Nanobody swaps against an ABM domain-containing protein

The target is an ABM domain-containing protein from Alphaproteobacteria: MIGRMWTTRVDEARAAEYEAFAREISLPMFRQQPGFLGVAMMRRGEDCVVLTLWQDAGSVADLAGSDSYTRTVSAILAAGFLQGEQTLERYDVHLLADLPT

The starting nanobody, numbered sequentially along its chain: EVQLVESGGGLVQPGGSLRLSCTTSTSLSSFFSMGWYRQAPGKQRELVASITNKDLTLYADSMKGRFTISRDNARNTVFLEMNNLTTEDTAVYYCNAYLWLGGTRIKKYWGQGTQVTVSS

Predicted complex (target, then binder):
Amino acid sequence: MIGRMWTTRVDEARAAEYEAFAREISLPMFRQQPGFLGVAMMRRGEDCVVLTLWQDAGSVADLAGSDSYTRTVSAILAAGFLQGEQTLERYDVHLLADLPT
Amino acid sequence: EVQLVESGGGLVQPGGSLRLSCTTSTSLSSFFSMGWYRQAPGKQRELVASITNKDLTLYADSMKGRFTISRDNARNTVFLEMNNLTTEDTAVYYCNAYLWLGGTRIKKYWGQGTQVTVSS
Repeated sequence: MIGRMWTTRVDEARAAEYEAFAREISLPMFRQQPGFLGVAMMRRGEDCVVLTLWQDAGSVADLAGSDSYTRTVSAILAAGFLQGEQTLERYDVHLLADLPT
Repeated sequence: EVQLVESGGGLVQPGGSLRLSCTTSTSLSSFFSMGWYRQAPGKQRELVASITNKDLTLYADSMKGRFTISRDNARNTVFLEMNNLTTEDTAVYYCNAYLWLGGTRIKKYWGQGTQVTVSS
């Protein structure tokens, strides 16, 4: 199981646009990907984290190679509410427990 | 160091056409995407068009098929063909690019801008 941690800052005055993009565009795109297990989308002020969970490294590679992911990334970058650099980190998940049903 | 150099701006009459060019110091295949933004006096910078390294295009709704973005990898150049220009298209046009640094960071680069003036 792979944890994929995407980070950015957002213009706080436009945070509602960022959250709408996440709900209406990013989430459906992730749900369509083979091996997608779940997502947590989190904010603290201007700081944003999108943690996605994936079955294996192959599923993460398939995401990165997909046209739907490429379109989503292109659209969110073009929206103009992102600030600073966007970063992407991978983690091996050694424990995942006690999620709501 | 990534450098973006715009050219092809100028004065044009309403209904006219222009082709903007953005030449890069780095292979186009290195970028996730490149695009064009514009900024009119007293307005915010806005998207015009972008193209990804998979040739997936995105246009602002206001362009309505008047503008076409394309790229030429052999010349390290991205083009914006602008047709049926109006005075509302008068702005400084900026080339931009997004690059994956080490596969873990997306970095944004801007050109210096090129002026497009639509006036009779």

Every structure and outcome here reflects how a prediction model sees the interface, and none comes from a laboratory measurement.

What does F32I do to the binder's CDR1, where F32 rests against the target's helical residues T70, V73, S74 and L77? Predicted affinity is about the same, so the starting design remains the running best. I32 reaches only target L77, which suggests that the ring's other contacts are dispensable.

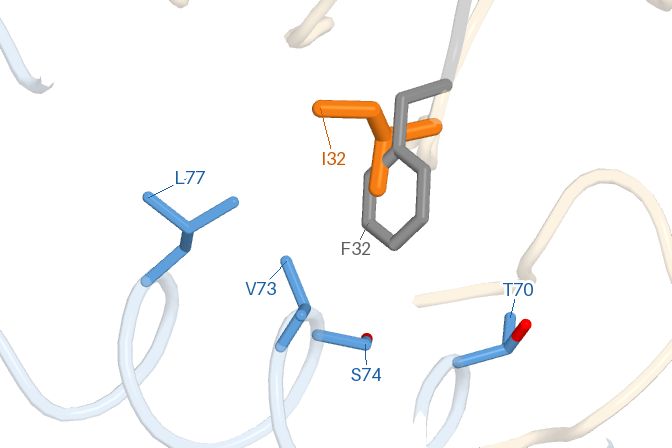
F32I is shown by target T70, V73, S74 and L77, with the old side chain gray, the new one orange and the target blue. Here and below, any dashes link polar atoms that lie close in one sampled model; some don't hold up in repeat predictions, and the text doesn't count them.

How does Y98W/R105N fare in CDR3? Binder Y98 touches target L77 and hydrogen-bonds to its backbone, while R105 forms a salt bridge with target E85 and touches T87. Predicted affinity falls sharply, and the variant cannot be placed reliably. Extra bulk or the lost charge could be responsible.

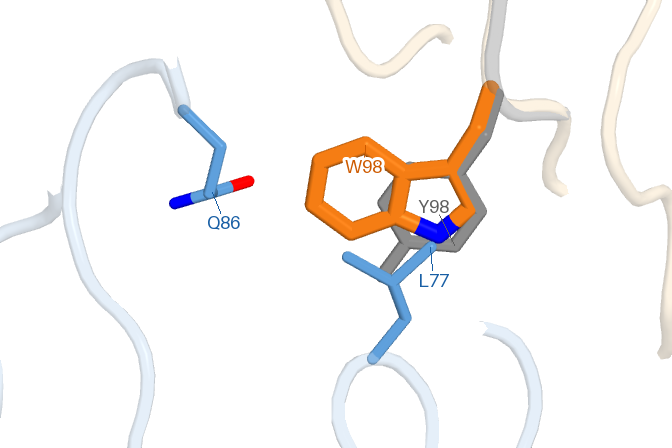
Y98W is overlaid on the earlier pose, beside target L77 and Q86.

What follows from L56R/I106T? Binder L56 lies against target D67, T70 and R71, while I106 touches target L77 and Q86 and pairs with the Q86 backbone. The variant is predicted to bind far more weakly, with no dependable placement. Both swaps make a hydrophobic contact residue polar, and either may be costly.

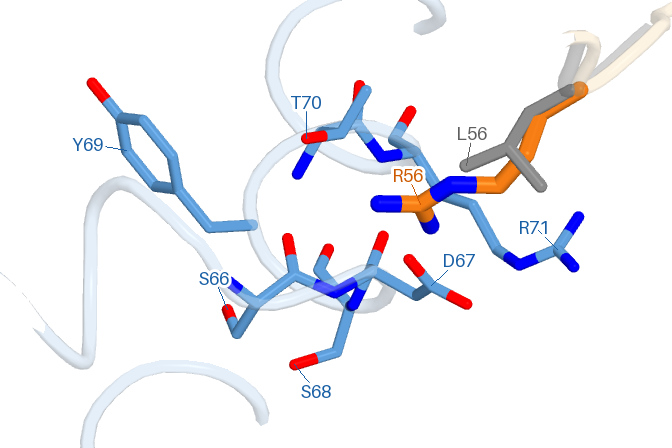
L56R is overlaid on the earlier pose, near target S66 through R71.

What happens with F32L/Y98R, given that both original rings touch target L77 and F32 also meets target T70, V73 and S74? Predicted affinity drops steeply, leaving the geometry uncertain. Since position 32 tolerates isoleucine, the charged arginine beside target L77 is the likelier cause, though it is not tested alone.

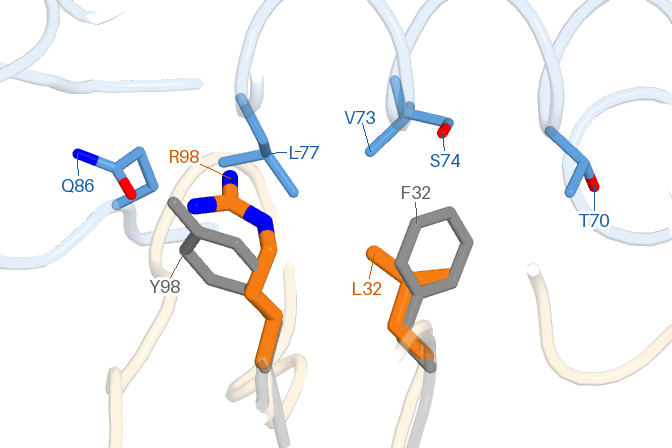
F32L/Y98R is overlaid on the earlier pose, with target T70, V73, S74, L77 and Q86.

Binder N53, in CDR2, has no steady target contact, so what does N53Y do? This design is predicted to bind more tightly and becomes the running best. Y53 grazes target A64 and T70, while binder W100 and I106 lose side-chain contact with target L88 and Q86, respectively. The ring may cover a little more helix, but the contacts do not clearly explain the gain.

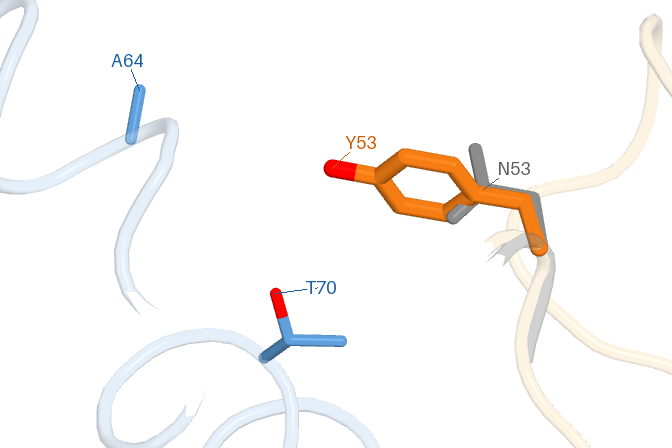
N53Y appears beside target A64 and T70.

How does Y98M/R105N compare, replacing the tyrosine bonded to target L77 and the arginine paired with target E85? Binding is predicted to be much weaker, and no trustworthy arrangement emerges. Methionine lacks the hydroxyl and asparagine lacks the charge, so either loss could matter.

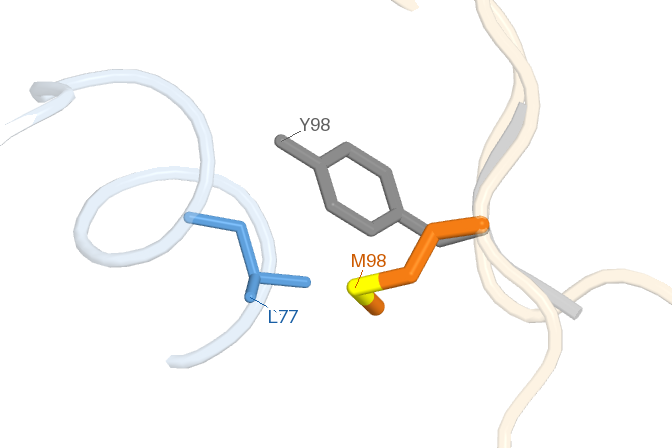
Y98M is overlaid on the earlier pose, next to target L77.

What comes of T52N, where the binder's threonine sits against target T70? Predicted affinity falls a long way. N52 hydrogen-bonds to target T70 and S74, but binder L56 loses target T70 and R71. The new bonds apparently fail to repay the disturbed packing.

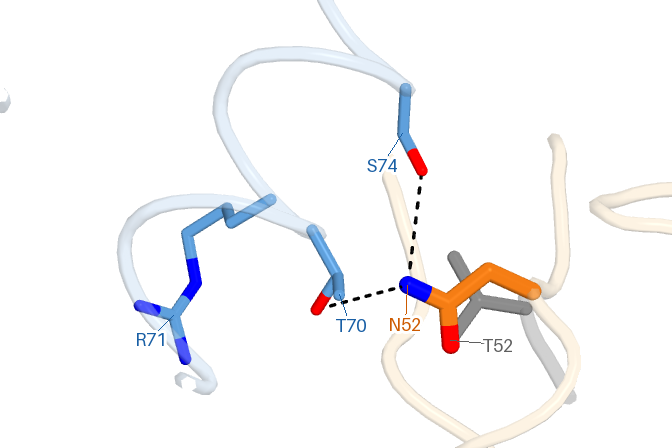
T52N is drawn with target T70, R71 and S74.

What is the effect of M34V/I106L? Binder M34 has no steady target contact, and I106 now holds only its backbone bond to target Q86. Predicted affinity rises, and both swaps are carried forward. L106 keeps that bond and reaches target L77, while V34 stays out of contact. Leucine may fit better, although an indirect effect of V34 is also possible.

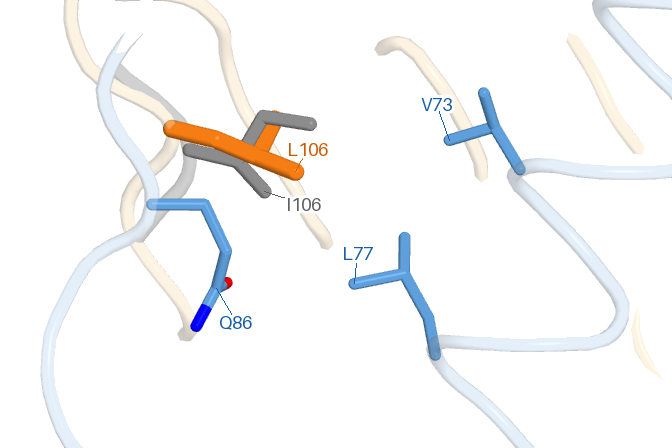
I106L is shown among target V73, L77 and Q86.

How does CDR2 respond to K54R/L58I? Binder K54 bonds to the target's G65 backbone, forms a salt bridge with D67 and touches T70, while L58 skims target S74, A75 and A78. The pair is predicted to bind much more weakly. R54 keeps the bond and bridge but leaves T70. I58 settles against target S74, which binder F32 and S50 lose, so rearrangement along the helix may be the cost.

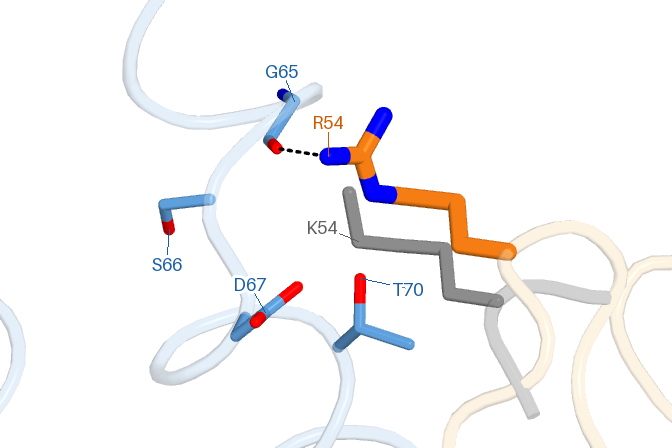
K54R appears with target G65, S66, D67 and T70.

With M34V/I106L in place and binder T52 still against target T70, what does T52N do? Predicted affinity falls. N52 hydrogen-bonds to T70, but binder L56 loses that residue and binder S50 loses its bond to target S74. Asparagine again seems to unsettle its neighbors.

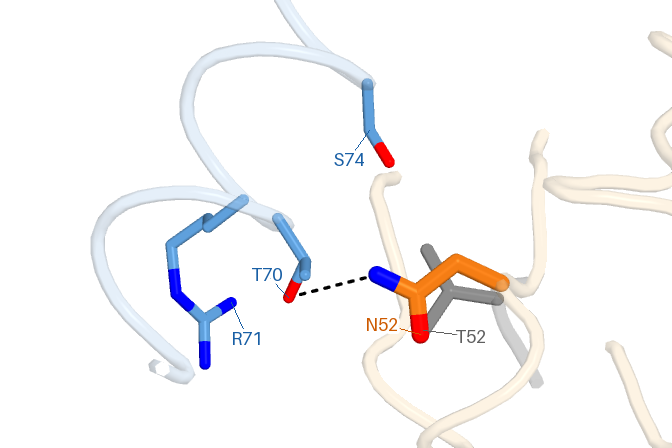
T52N is seen alongside target T70, R71 and S74.

What about L56R/L106Y, where the first leucine covers target D67, T70 and R71, and the second touches target L77 and bonds to the Q86 backbone? A large fall in predicted affinity follows, without a reliable binding geometry. Arginine may be repelled by target R71, or tyrosine may be too large for its site.

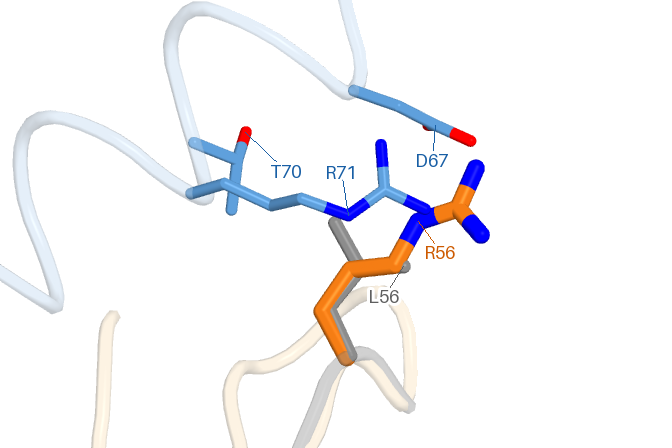
L56R is overlaid on the earlier pose, by target D67, T70 and R71.

How does T52H/R105E fare, changing the binder's partners for target T70 and E85? It is predicted to bind far more weakly, and its position on the target is unresolved. Glutamate would face a like charge at E85 and histidine could crowd the helix, but their effects cannot be separated.

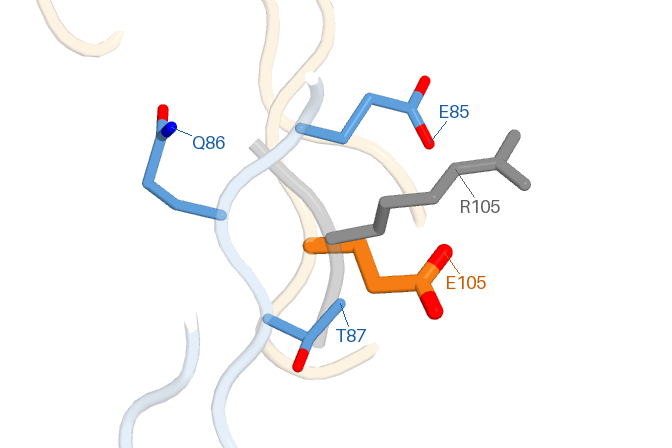
R105E is overlaid on the earlier pose, near target E85, Q86 and T87.

What results from F32Y/L101I, when binder F32 meets target T70, V73, S74 and L77 and binder L101 has no steady contact? The design is predicted to bind more tightly and takes over as the running best. Y32 touches only target V73, and I101 remains out of contact. Binder L58, T104 and L106 gain contact with target S74, E89 and Q86, respectively, while binder S50 loses its hydrogen bond. The interface may be seated better, though neither swap can be credited alone.

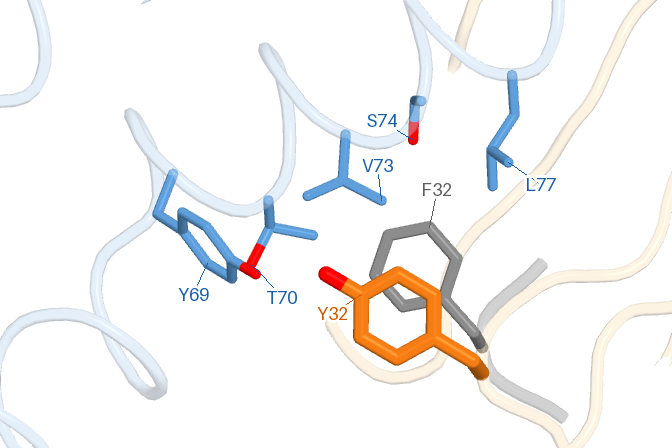
F32Y is shown with target Y69, T70, V73, S74 and L77.

In this new setting, how does T52N affect the binder's contact with target T70? Predicted affinity falls sharply. N52 only brushes target T70 and S74, and binder L56, L58 and T104 lose contacts. L56 parts from T70 in each T52N trial, suggesting that threonine supports the packing next to it.

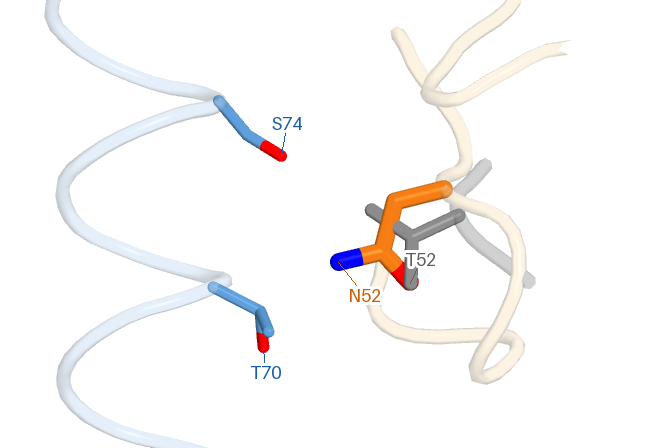
T52N appears by target T70 and S74.

What does S33V do at a CDR1 position with no steady target contact? Predicted affinity rises, so V33 joins the running best. It lightly touches target S74 and L77, and binder S50 regains its bond to S74 as binder L58 loses contact there. A small hydrophobic group may help seat the helix.

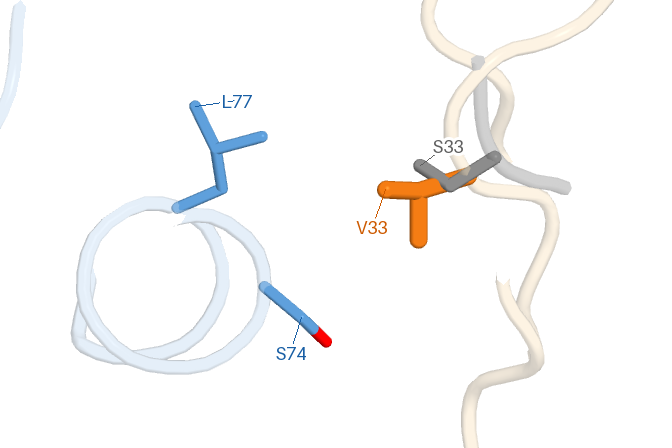
S33V is drawn beside target S74 and L77.

Binder R105 forms a salt bridge with target E85, so what follows from R105P? The variant is predicted to bind much more weakly. P105 touches E85 without pairing charges, and target L88 loses both its backbone bond to binder T104 and a contact that binder W100 has by now regained. Besides removing the charge, proline probably distorts the strand pairing.

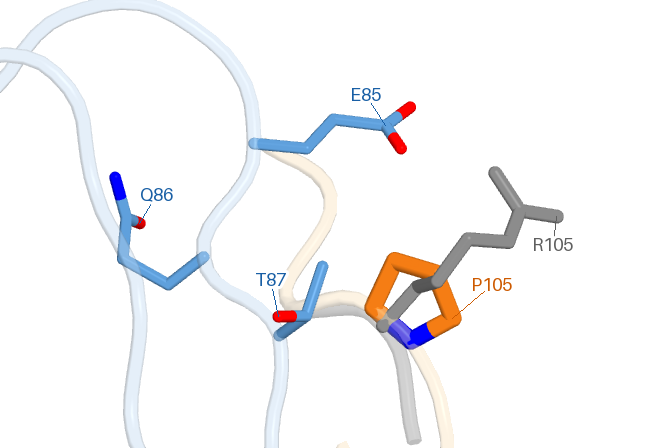
R105P is shown near target E85, Q86 and T87.

What happens with Y32E/L106W, where the tyrosine touches target V73 and the leucine lies against target L77 and Q86? Predicted affinity plunges, and the complex cannot be modelled with confidence. A charge beside hydrophobic V73, an oversized ring at binder position 106, or both may be to blame.

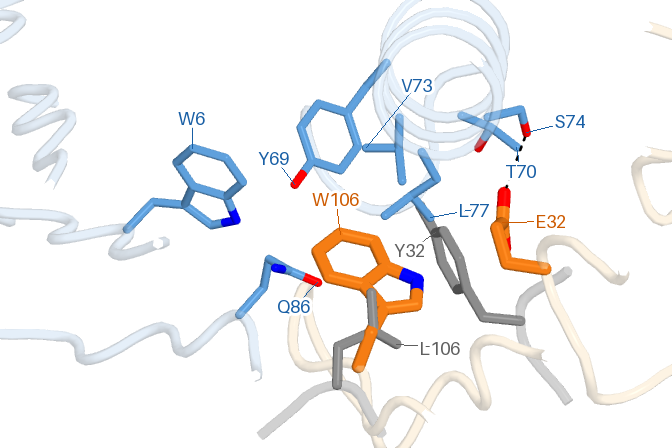
Y32E/L106W appears with target W6, Y69, T70, V73, S74, L77 and Q86.

How does L106S alone compare, replacing that same leucine against target L77 and Q86? It is predicted to bind more weakly. S106 keeps the backbone pairing and adds hydrogen bonds to Q86, but loses L77. Hydrophobic contact seems worth more here than extra polar bonds.

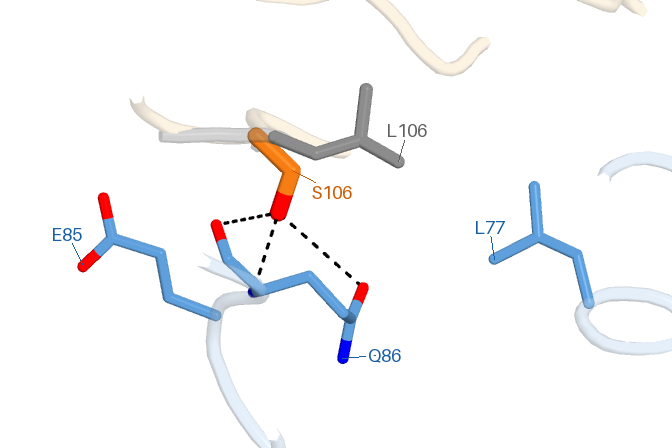
L106S is drawn with target L77, E85 and Q86.

What does L106F do, putting a ring where leucine meets target L77 and Q86? Predicted affinity falls, and leucine stays. F106 keeps those contacts and the backbone bond and also reaches target V73, so the contacts do not explain the loss. The larger, stiffer side chain may fit less comfortably.

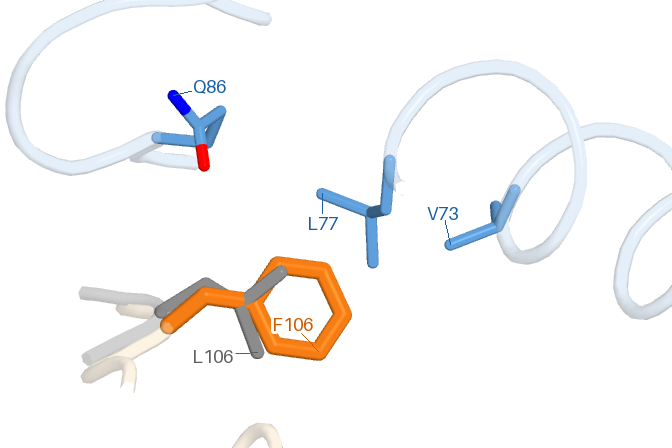
L106F is shown among target V73, L77 and Q86.

The best design overall carries F32Y/S33V/M34V/N53Y/L101I/I106L and is predicted, with a confidently modelled interface, to bind far more tightly than the start: EVQLVESGGGLVQPGGSLRLSCTTSTSLSSFYVVGWYRQAPGKQRELVASITYKDLTLYADSMKGRFTISRDNARNTVFLEMNNLTTEDTAVYYCNAYLWIGGTRLKKYWGQGTQVTVSS

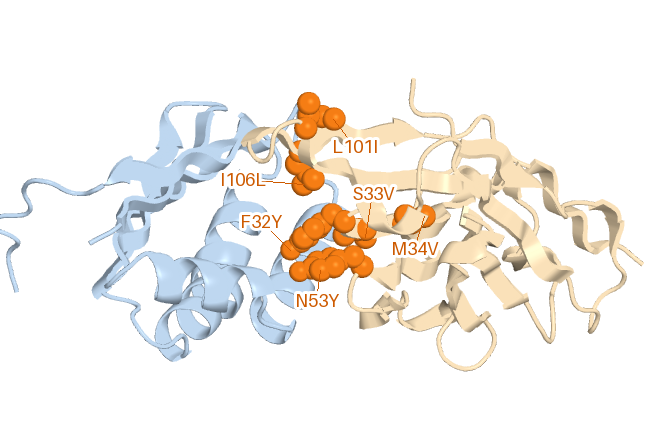
The whole final complex shows the target pale blue, the binder pale orange and the changed side chains as orange spheres.

Along the target's helix, the predictions favor binder T52 against target T70, with hydrophobic L56 beside it and K54 paired with target D67. Binder S50 bonds to target S74, while L47 and Y98 cover target A78 and L77. Binder position 32 accepts phenylalanine, isoleucine or tyrosine, and V33 and Y53 each raise predicted affinity despite making only light contact.

Along the target's strand, they favor backbone bonds from binder positions 104 and 106 to target L88 and Q86, arginine at 105 facing target E85, and a medium aliphatic side chain such as leucine at 106 reaching target L77.

The clearest binder residues to avoid are asparagine at 52, proline at 105, and serine or phenylalanine at 106. Replacing Y98 or adding charge at 32 or 56 also looks unfavorable, though only paired swaps support this. On this target, added hydrogen bonds do not raise predicted affinity when they come at the expense of hydrophobic packing.